# Side-chain swaps in a minibinder for Buchnera HU

The site on this HU family DNA-binding protein from Buchnera aphidicola sets oily side chains, from both helices and strands, beside arginines and lysines. A binder has to cover the oily surface while leaving those charges with partners or water. The candidate is an 89-residue minibinder with a short strand followed by three helices. Every structure here is computed, and every verdict on binding is a prediction from the modeled interface, not a measurement.

Target sequence: MVTSELCQKIAQKKNNLSIKFINLIVKKIIKIMVITLESGLPIQIRGFGSFYLKYLYPRILIDPTNLNKRLISETYVTRFRLSKKIKCILNI

Starting binder sequence: DDEEEFEFTPDMPKKDARRFLRIVKAVLNLYERRVEEGEPDKERMIATLIGLIGLAGFVMAIIKDEEIKEEAEELIEQAIKIIEMLESQ

Predicted structure:
Amino acid sequence: MVTSELCQKIAQKKNNLSIKFINLIVKKIIKIMVITLESGLPIQIRGFGSFYLKYLYPRILIDPTNLNKRLISETYVTRFRLSKKIKCILNI
Amino acid sequence: DDEEEFEFTPDMPKKDARRFLRIVKAVLNLYERRVEEGEPDKERMIATLIGLIGLAGFVMAIIKDEEIKEEAEELIEQAIKIIEMLESQ
């Protein structure tokens, strides 16, 4: 929620900007998105989908080819969920 | 979990990353057509395009495959072009 509003504020500030300066702004956008996710907040891209961290508890995986056991420690993964509107528009 | 979710990890399968980027590309192509037809809410469209740039950049940061990185860079360039078209209106 918060990040989509922040992206809109950045877009408002980009009036009359050159393409080269836009590339610098792209790097800042990615940094802001990373910081937002690290603080535990989801990122919604209006009309497209949402981006969030998901906690994965520790688990044991067994390699199906050689049956070796591997401990996977707890971690956070980034997930993206596509909006229903986009699925309808793209027929997917 | 749900069918249309993508999980971004360093070992994300290449085909999953490509499928995600193809969806982004399809949306960018749709937006490019809407801009050519006269988009009435350019501020909202620019905000969405910025979000898509961030998503493509996030894929580039996580995925090490050079072909995937090149695809993401092309999408970022397309999104920037669409923003520039909007501002020239």

Each design applies its swaps to the running best, initially the starting binder, and is compared with it.

## 1. D2E/E4R/F20E

D2E/E4R/F20E comes out behind in the prediction. No reliable pose emerges, so only the old contacts offer clues. Binder Glu4 lies against target Leu82 and Lys87, where arginine could meet repulsion, and binder Phe20 rests on target Phe80, an unlikely partner for a carboxylate. Binder Asp2 only grazes target Arg81.

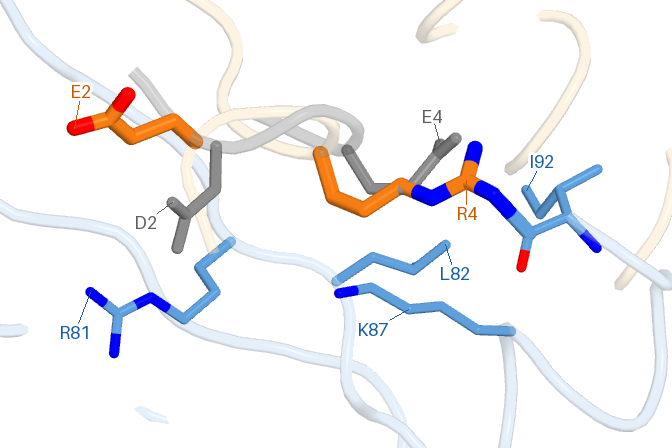
E4R and D2E near target Arg81, Leu82 and Lys87, with old side chains gray, new ones orange and target residues blue. Only one of the repeated predictions is pictured each time, with dashes for its possible hydrogen bonds; the description keeps to bonds found in a majority of the models.

## 2. V27M/T48E/G51F

The prediction puts V27M/T48E/G51F behind, with no dependable pose. In the running best, binder Val27 touches target Phe48 and Ile86, and binder Thr48 hydrogen-bonds to the backbone of target Arg46. Binder Gly51 passes close to target Ile45, so a ring there may lack room, though any of the swaps could be responsible.

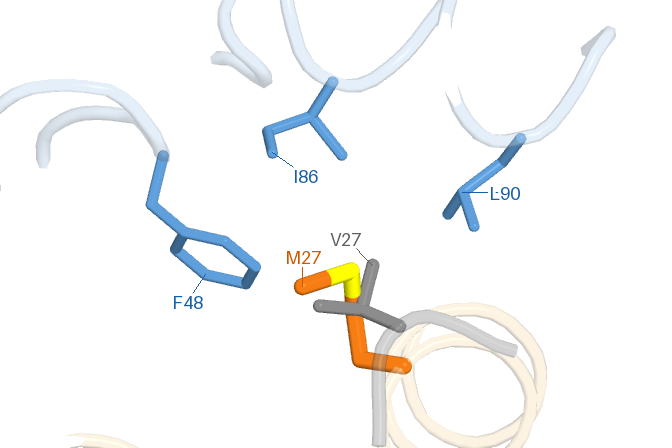
V27M beside target Phe48, Ile86 and Leu90.

## 3. I50W/G54M/L55Q

I50W/G54M/L55Q falls far behind in the prediction, and its placement is uncertain. Binder Leu55 normally nestles among target Ile45, Phe48, Phe51 and Phe80, poor surroundings for a polar amide. The other swaps add bulk near target Ile29, which binder Ile50 touches and Gly54 skims. Both polarity and crowding are plausible causes.

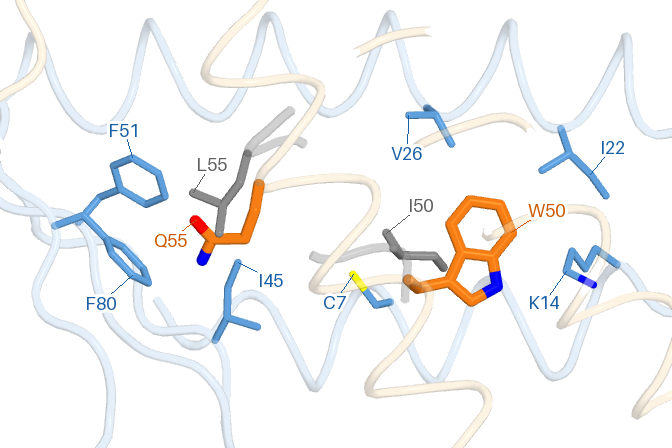
L55Q and I50W with target Cys7, Ile22, Val26, Ile45, Phe51 and Phe80.

## 4. E5A/F6V

With E5A/F6V, the design comes out behind in the prediction and finds no trustworthy pose. Binder Glu5 forms salt bridges with target Arg79 and Arg81 and a hydrogen bond with Tyr52, none of which alanine's methyl can supply. Valine could in principle keep binder Phe6's backbone bond to target Phe80, but offers less surface.

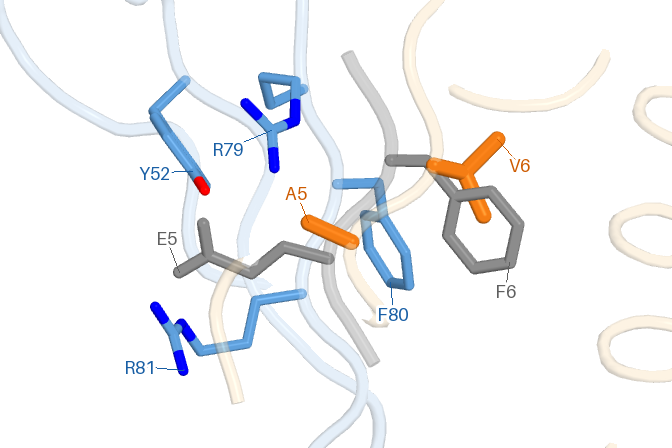
E5A and F6V with target Tyr52, Arg79, Phe80 and Arg81.

## 5. F8M/F58V

F8M/F58V comes out about level in the prediction and is not kept. Binder Met8 retains the old ring's contacts with target Phe51 and Thr78, including the backbone bond to Thr78, and adds Phe80. Binder Val58 stays on target Phe51 and trades Thr78 for Leu37. Neither ring seems essential.

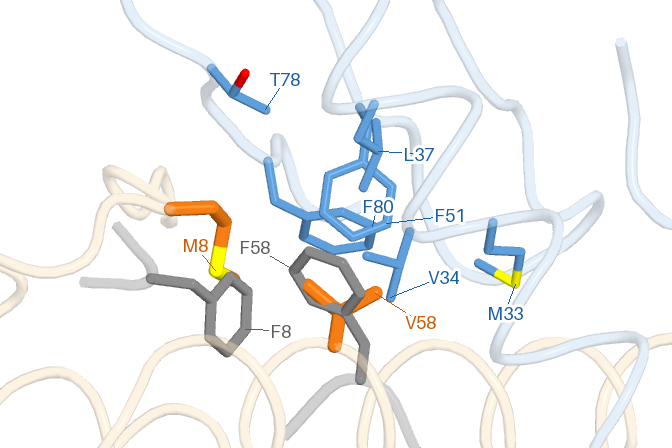
F8M and F58V among target Met33, Leu37, Phe51, Thr78 and Phe80.

## 6. F6Y/E87K

The prediction hardly moves for F6Y/E87K, and the running best stands. Binder Tyr6 keeps the backbone bond to target Phe80, so an added hydroxyl appears tolerated. On the third helix, binder Glu87 only brushes target Lys14, and its replacement makes no lasting contact.

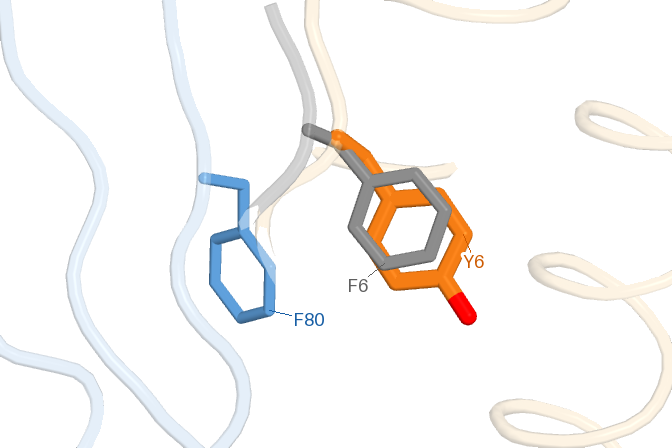
F6Y next to target Phe80.

## 7. E7L/V27I

E7L/V27I lands behind in the prediction, without a reliable pose. Binder Glu7 lies along target Val77 and pairs with Arg79, and leucine cannot replace that charge. Isoleucine enlarges binder position 27 beside target Phe48 and Ile86. The cause is unclear, since design 5 also loses the Glu7 salt bridge yet stays level.

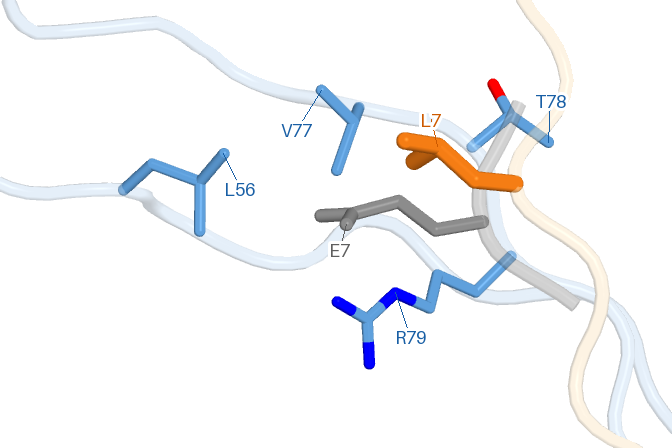
E7L near target Val77, Thr78 and Arg79.

## 8. D1W/E43H/L52F

D1W/E43H/L52F draws about even in the prediction and is set aside. Binder Trp1 gains contact with target Arg79, binder Phe52 meets target Phe48 as leucine did, and binder position 43 stays clear of the interface. Gains may be offset by losses, as binder Thr48 drops its hydrogen bond and binder Leu55 leaves target Phe80.

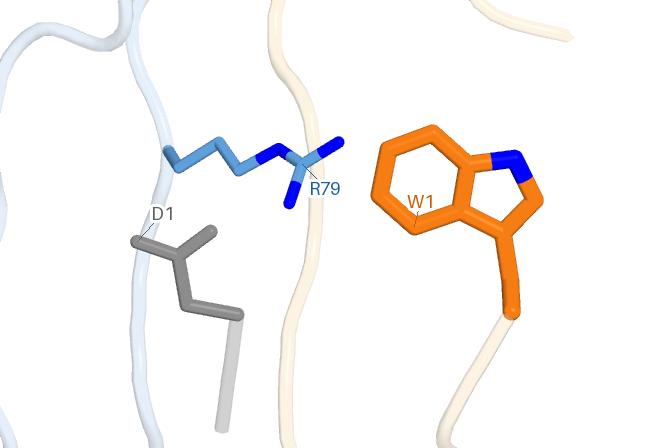
D1W near target Arg79, with the old binder laid onto the new pose.

## 9. F20L/F58M

F20L/F58M comes out far ahead in the prediction and becomes the running best. Binder Leu20 only grazes target Phe80, and binder Met58 keeps target Thr78 but loses Phe51. Binder Glu3 gains a salt bridge with target Arg81, while binder Glu7 loses its own. Smaller, more flexible side chains may let the binder settle better, but these contacts do not explain so large a gain.

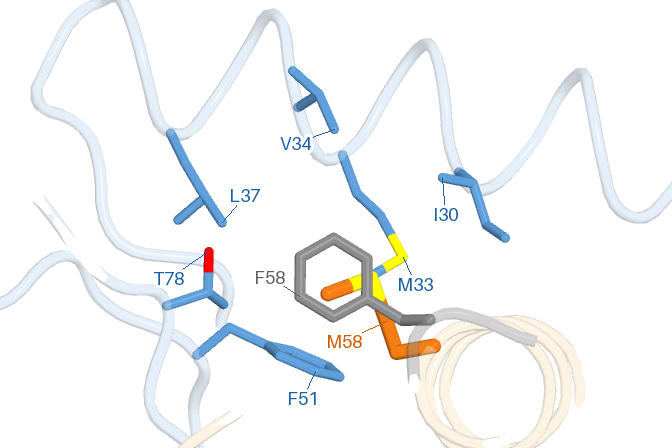
F58M among target Ile30, Met33, Leu37, Phe51 and Thr78.

## 10. F8I/V24T

F8I/V24T moves ahead in the prediction, and both swaps carry forward. Binder Ile8 preserves the backbone bond to target Thr78 and touches Thr78 and Phe80, giving up Phe51 and Arg79. Binder Thr24 just reaches target Phe48. Binder Leu20 now settles against target Phe80 and binder Met58 against target Phe51, suggesting that the hydrophobic core repacks favorably.

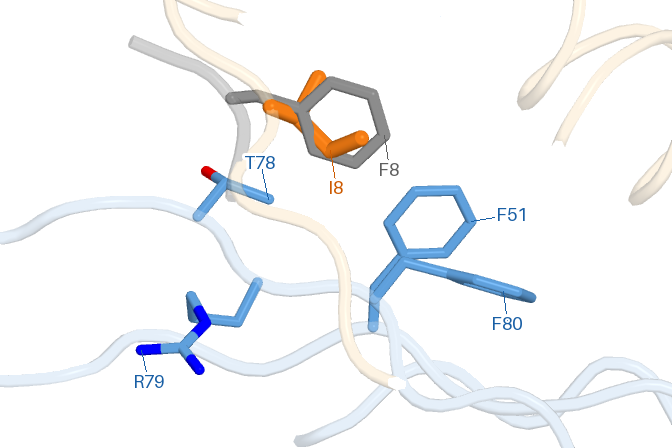
F8I with target Phe51, Thr78, Arg79 and Phe80.

## 11. F6K/A26E

Predicted binding comes out behind for F6K/A26E, and the binder adopts a different pose. Binder Phe6 had both a backbone bond and side-chain contact with target Phe80, whereas Lys6 holds no steady contact. Binder Glu26 scarcely reaches target Leu90, where alanine sat snugly. Charges probably suit these nonpolar spots poorly.

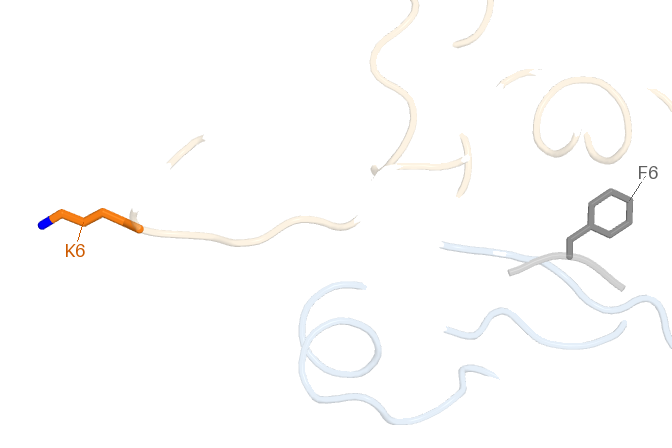
F6K with the old binder laid onto the new pose and no target residue close enough to draw.

## 12. T9F/G57V

The prediction leaves T9F/G57V far behind. The pose shifts, and binder position 9 moves from target Val77 to Met33 and Thr78, making a backbone bond with the latter. Binder Gly57 skimmed target Val26 and Ile30, but Val57 instead grazes target Leu6 and Ile10. Binder Ile53 loses target Ile29. Added bulk may be displacing the binder.

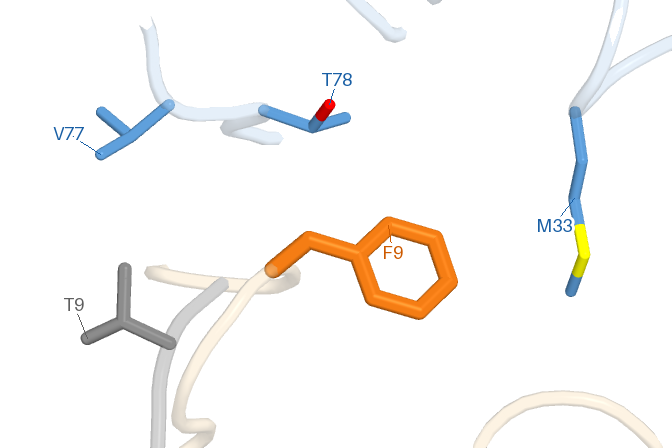
T9F with target Met33, Val77 and Thr78.

## 13. V27F/R44Q/L55F

V27F/R44Q/L55F comes out behind in the prediction. Binder Phe27 adds target Gly47 to its contacts with Phe48 and Ile86, and binder Gln44 removes a like charge near target Arg46 but mostly loses touch with it. Binder Phe55 meets the same target rings as leucine. Meanwhile binder Ile8, Ile23 and Ile53 each lose a hydrophobic contact, hinting at crowding.

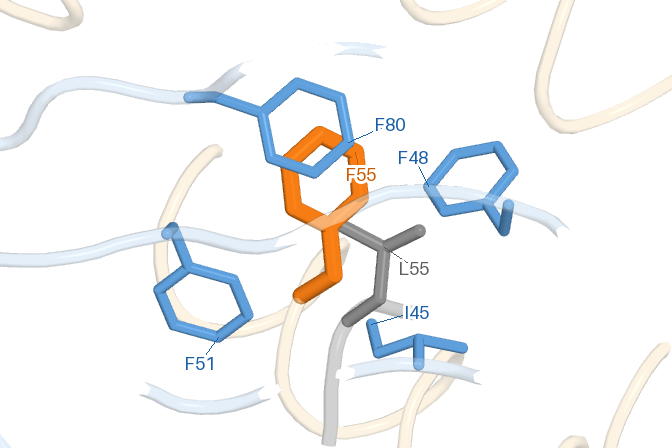
L55F among target Ile45, Phe48, Phe51 and Phe80.

## 14. R19M/L55W

R19M/L55W also trails in the prediction. Binder Met19 loses arginine's faint contact with target Ile92. Binder Trp55 reaches target Ile45 as well as Phe48, Phe51 and Phe80, but binder Glu4 loses its backbone bond to target Leu82. The large indole may fill the pocket at the expense of strand pairing.

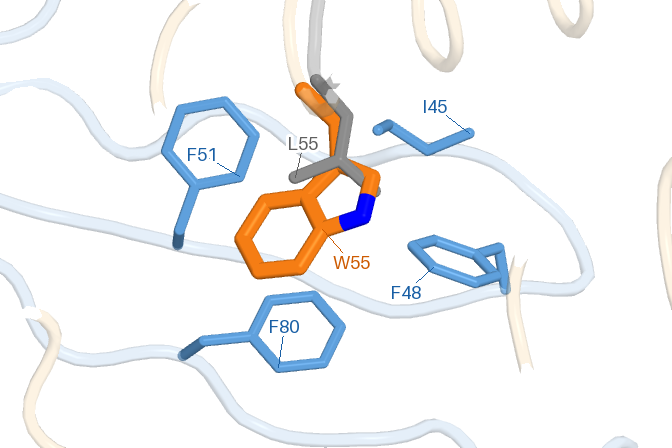
L55W among target Ile45, Phe48, Phe51 and Phe80.

## 15. E77D/E84F

For E77D/E84F the prediction is essentially unchanged, so neither swap stays. Shortening binder Glu77 gives up target Ile22, while binder Phe84 finds target Leu17 in place of a glancing contact with Lys14. These exchanges on the third helix may cancel or simply matter little.

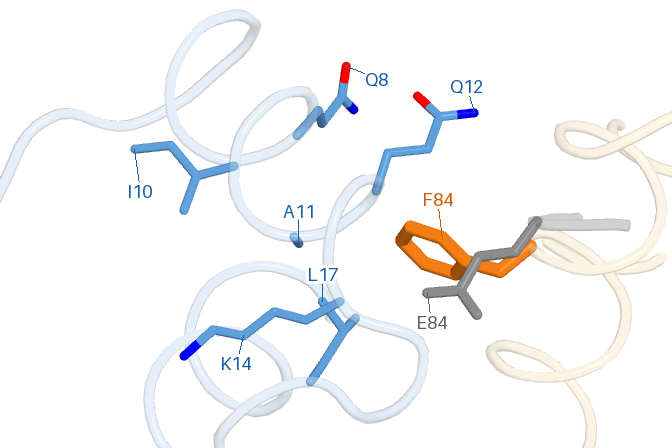
E84F near target Ile10, Gln12, Lys14 and Leu17.

## 16. E7D/L55Y

E7D/L55Y slips behind in the prediction, although binder Asp7 forms a salt bridge with target Arg79. Binder Tyr55 adds target Ile45 to leucine's contacts, but binder Ile23 loses target Phe48 and binder Ile53 loses target Ile29. The same losses accompany Phe55, which suggests that a ring here disturbs neighboring packing.

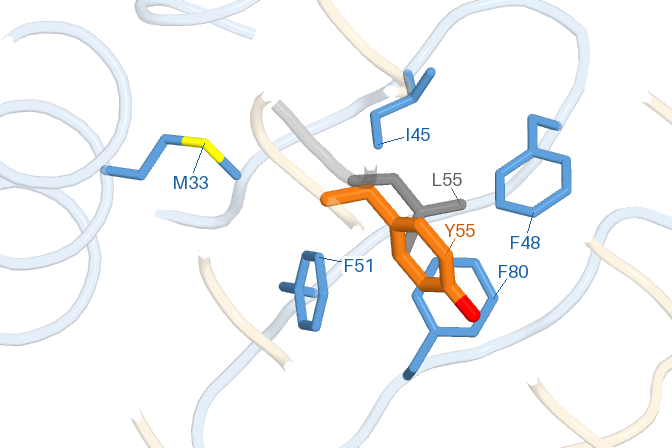
L55Y with target Met33, Ile45, Phe48, Phe51 and Phe80.

## 17. I50W/M58F

The prediction has I50W/M58F about level, and the running best holds. Binder Trp50 keeps target Ile29 and adds Ile25. Binder Phe58 keeps target Met33 and Phe51, exchanging Ile30 for Thr78. Both positions seem to accept rings, which makes I50W a less likely cause of the drop in design 3.

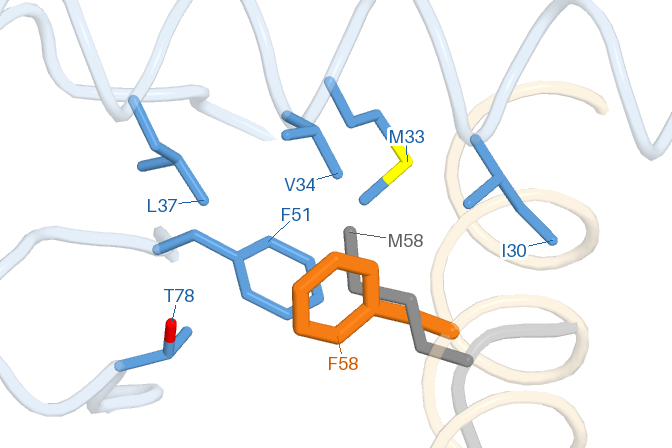
M58F among target Ile30, Met33, Leu37, Phe51 and Thr78.

## 18. V27F/M60K/E73Q

V27F/M60K/E73Q comes out ahead in the prediction and takes over as the running best. Binder Phe27 spans target Gly47, Phe48 and Ile86, extending valine's reach. Binder Lys60 and Gln73 make light new contacts with target Asn23, and Gln73 also brushes target Ile22. Phe27's broader cover may help, but its partner swaps evidently matter, since design 13 contains it too.

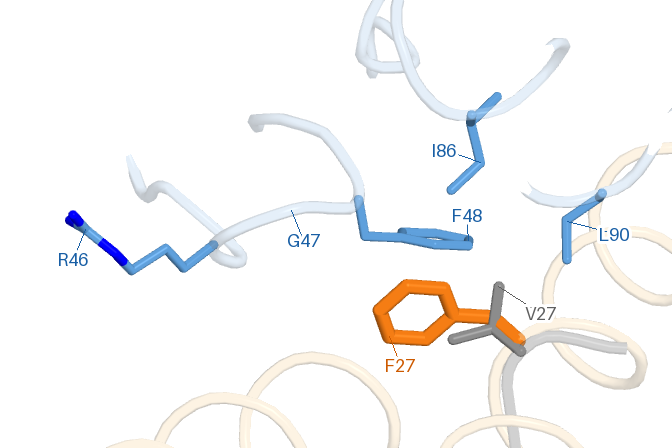
V27F with target Arg46, Gly47, Phe48, Ile86 and Leu90.

## 19. F6M/G51V

F6M/G51V drops far behind in the prediction. Binder Met6 keeps the backbone bond to target Phe80 but loses the ring's contact with target Leu82. Binder Val51 presses against target Met33, Ile43, Ile45 and Phe51, where glycine made little contact, and binder Ile8 loses its packing against target Thr78 and Phe80. The valine may act as a wedge, though the missing ring could also contribute.

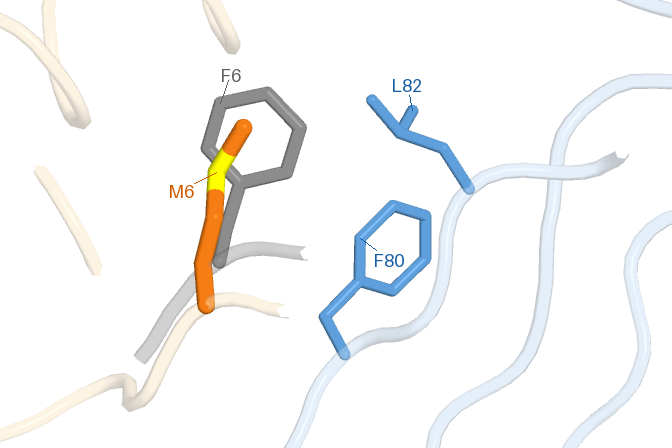
F6M beside target Phe80 and Leu82.

## What this target wants from a binder

The overall best is design 18, carrying F8I/F20L/V24T/V27F/F58M/M60K/E73Q. It comes out far ahead of the starting binder in the prediction, with a confidently modeled interface.

Final binder sequence: DDEEEFEITPDMPKKDARRLLRITKAFLNLYERRVEEGEPDKERMIATLIGLIGLAGMVKAIIKDEEIKEEAQELIEQAIKIIEMLESQ

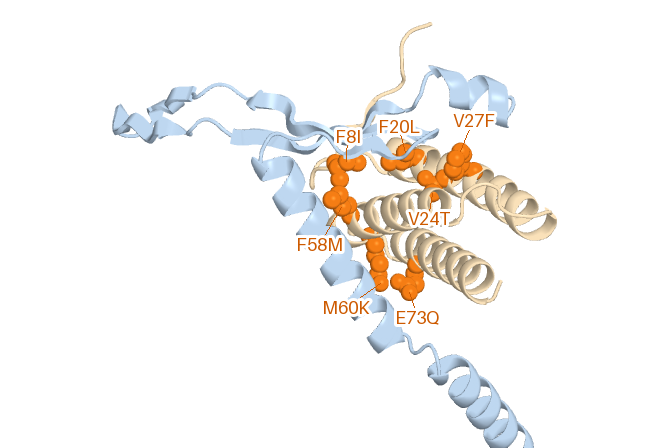
The whole final complex, with the target pale blue, the binder pale orange and side chains that differ from the start as orange spheres.

The predictions favor a binder strand paired with the target's, with backbone bonds from binder Glu4, Phe6 and Ile8 to target Leu82, Phe80 and Thr78. Acidic side chains at binder positions 3, 5 and 7 meet target Arg79 and Arg81, and position 6 fares best with an aromatic ring.

Beside the strand, they favor closely fitted hydrophobic side chains. Binder Ile8, Leu20 and Leu55 gather around target Phe80, and binder Ile23, Phe27, Leu52 and Leu55 cover target Phe48. Binder Ile50, Ile53 and Met58 lie along the target helix bearing Ile29, Ile30 and Met33, with some latitude in size at 50 and 58.

They disfavor charges at binder positions 6, 20 and 26, a positive charge at 4, and added bulk at 9 or at glycines 51, 54 and 57. Every design that replaces binder Leu55, whether with an amide or a ring, comes out behind. Because swaps always come in groups, these preferences are inferences, but together they suggest that preserving strand pairing and core fit matters more than adding contacts.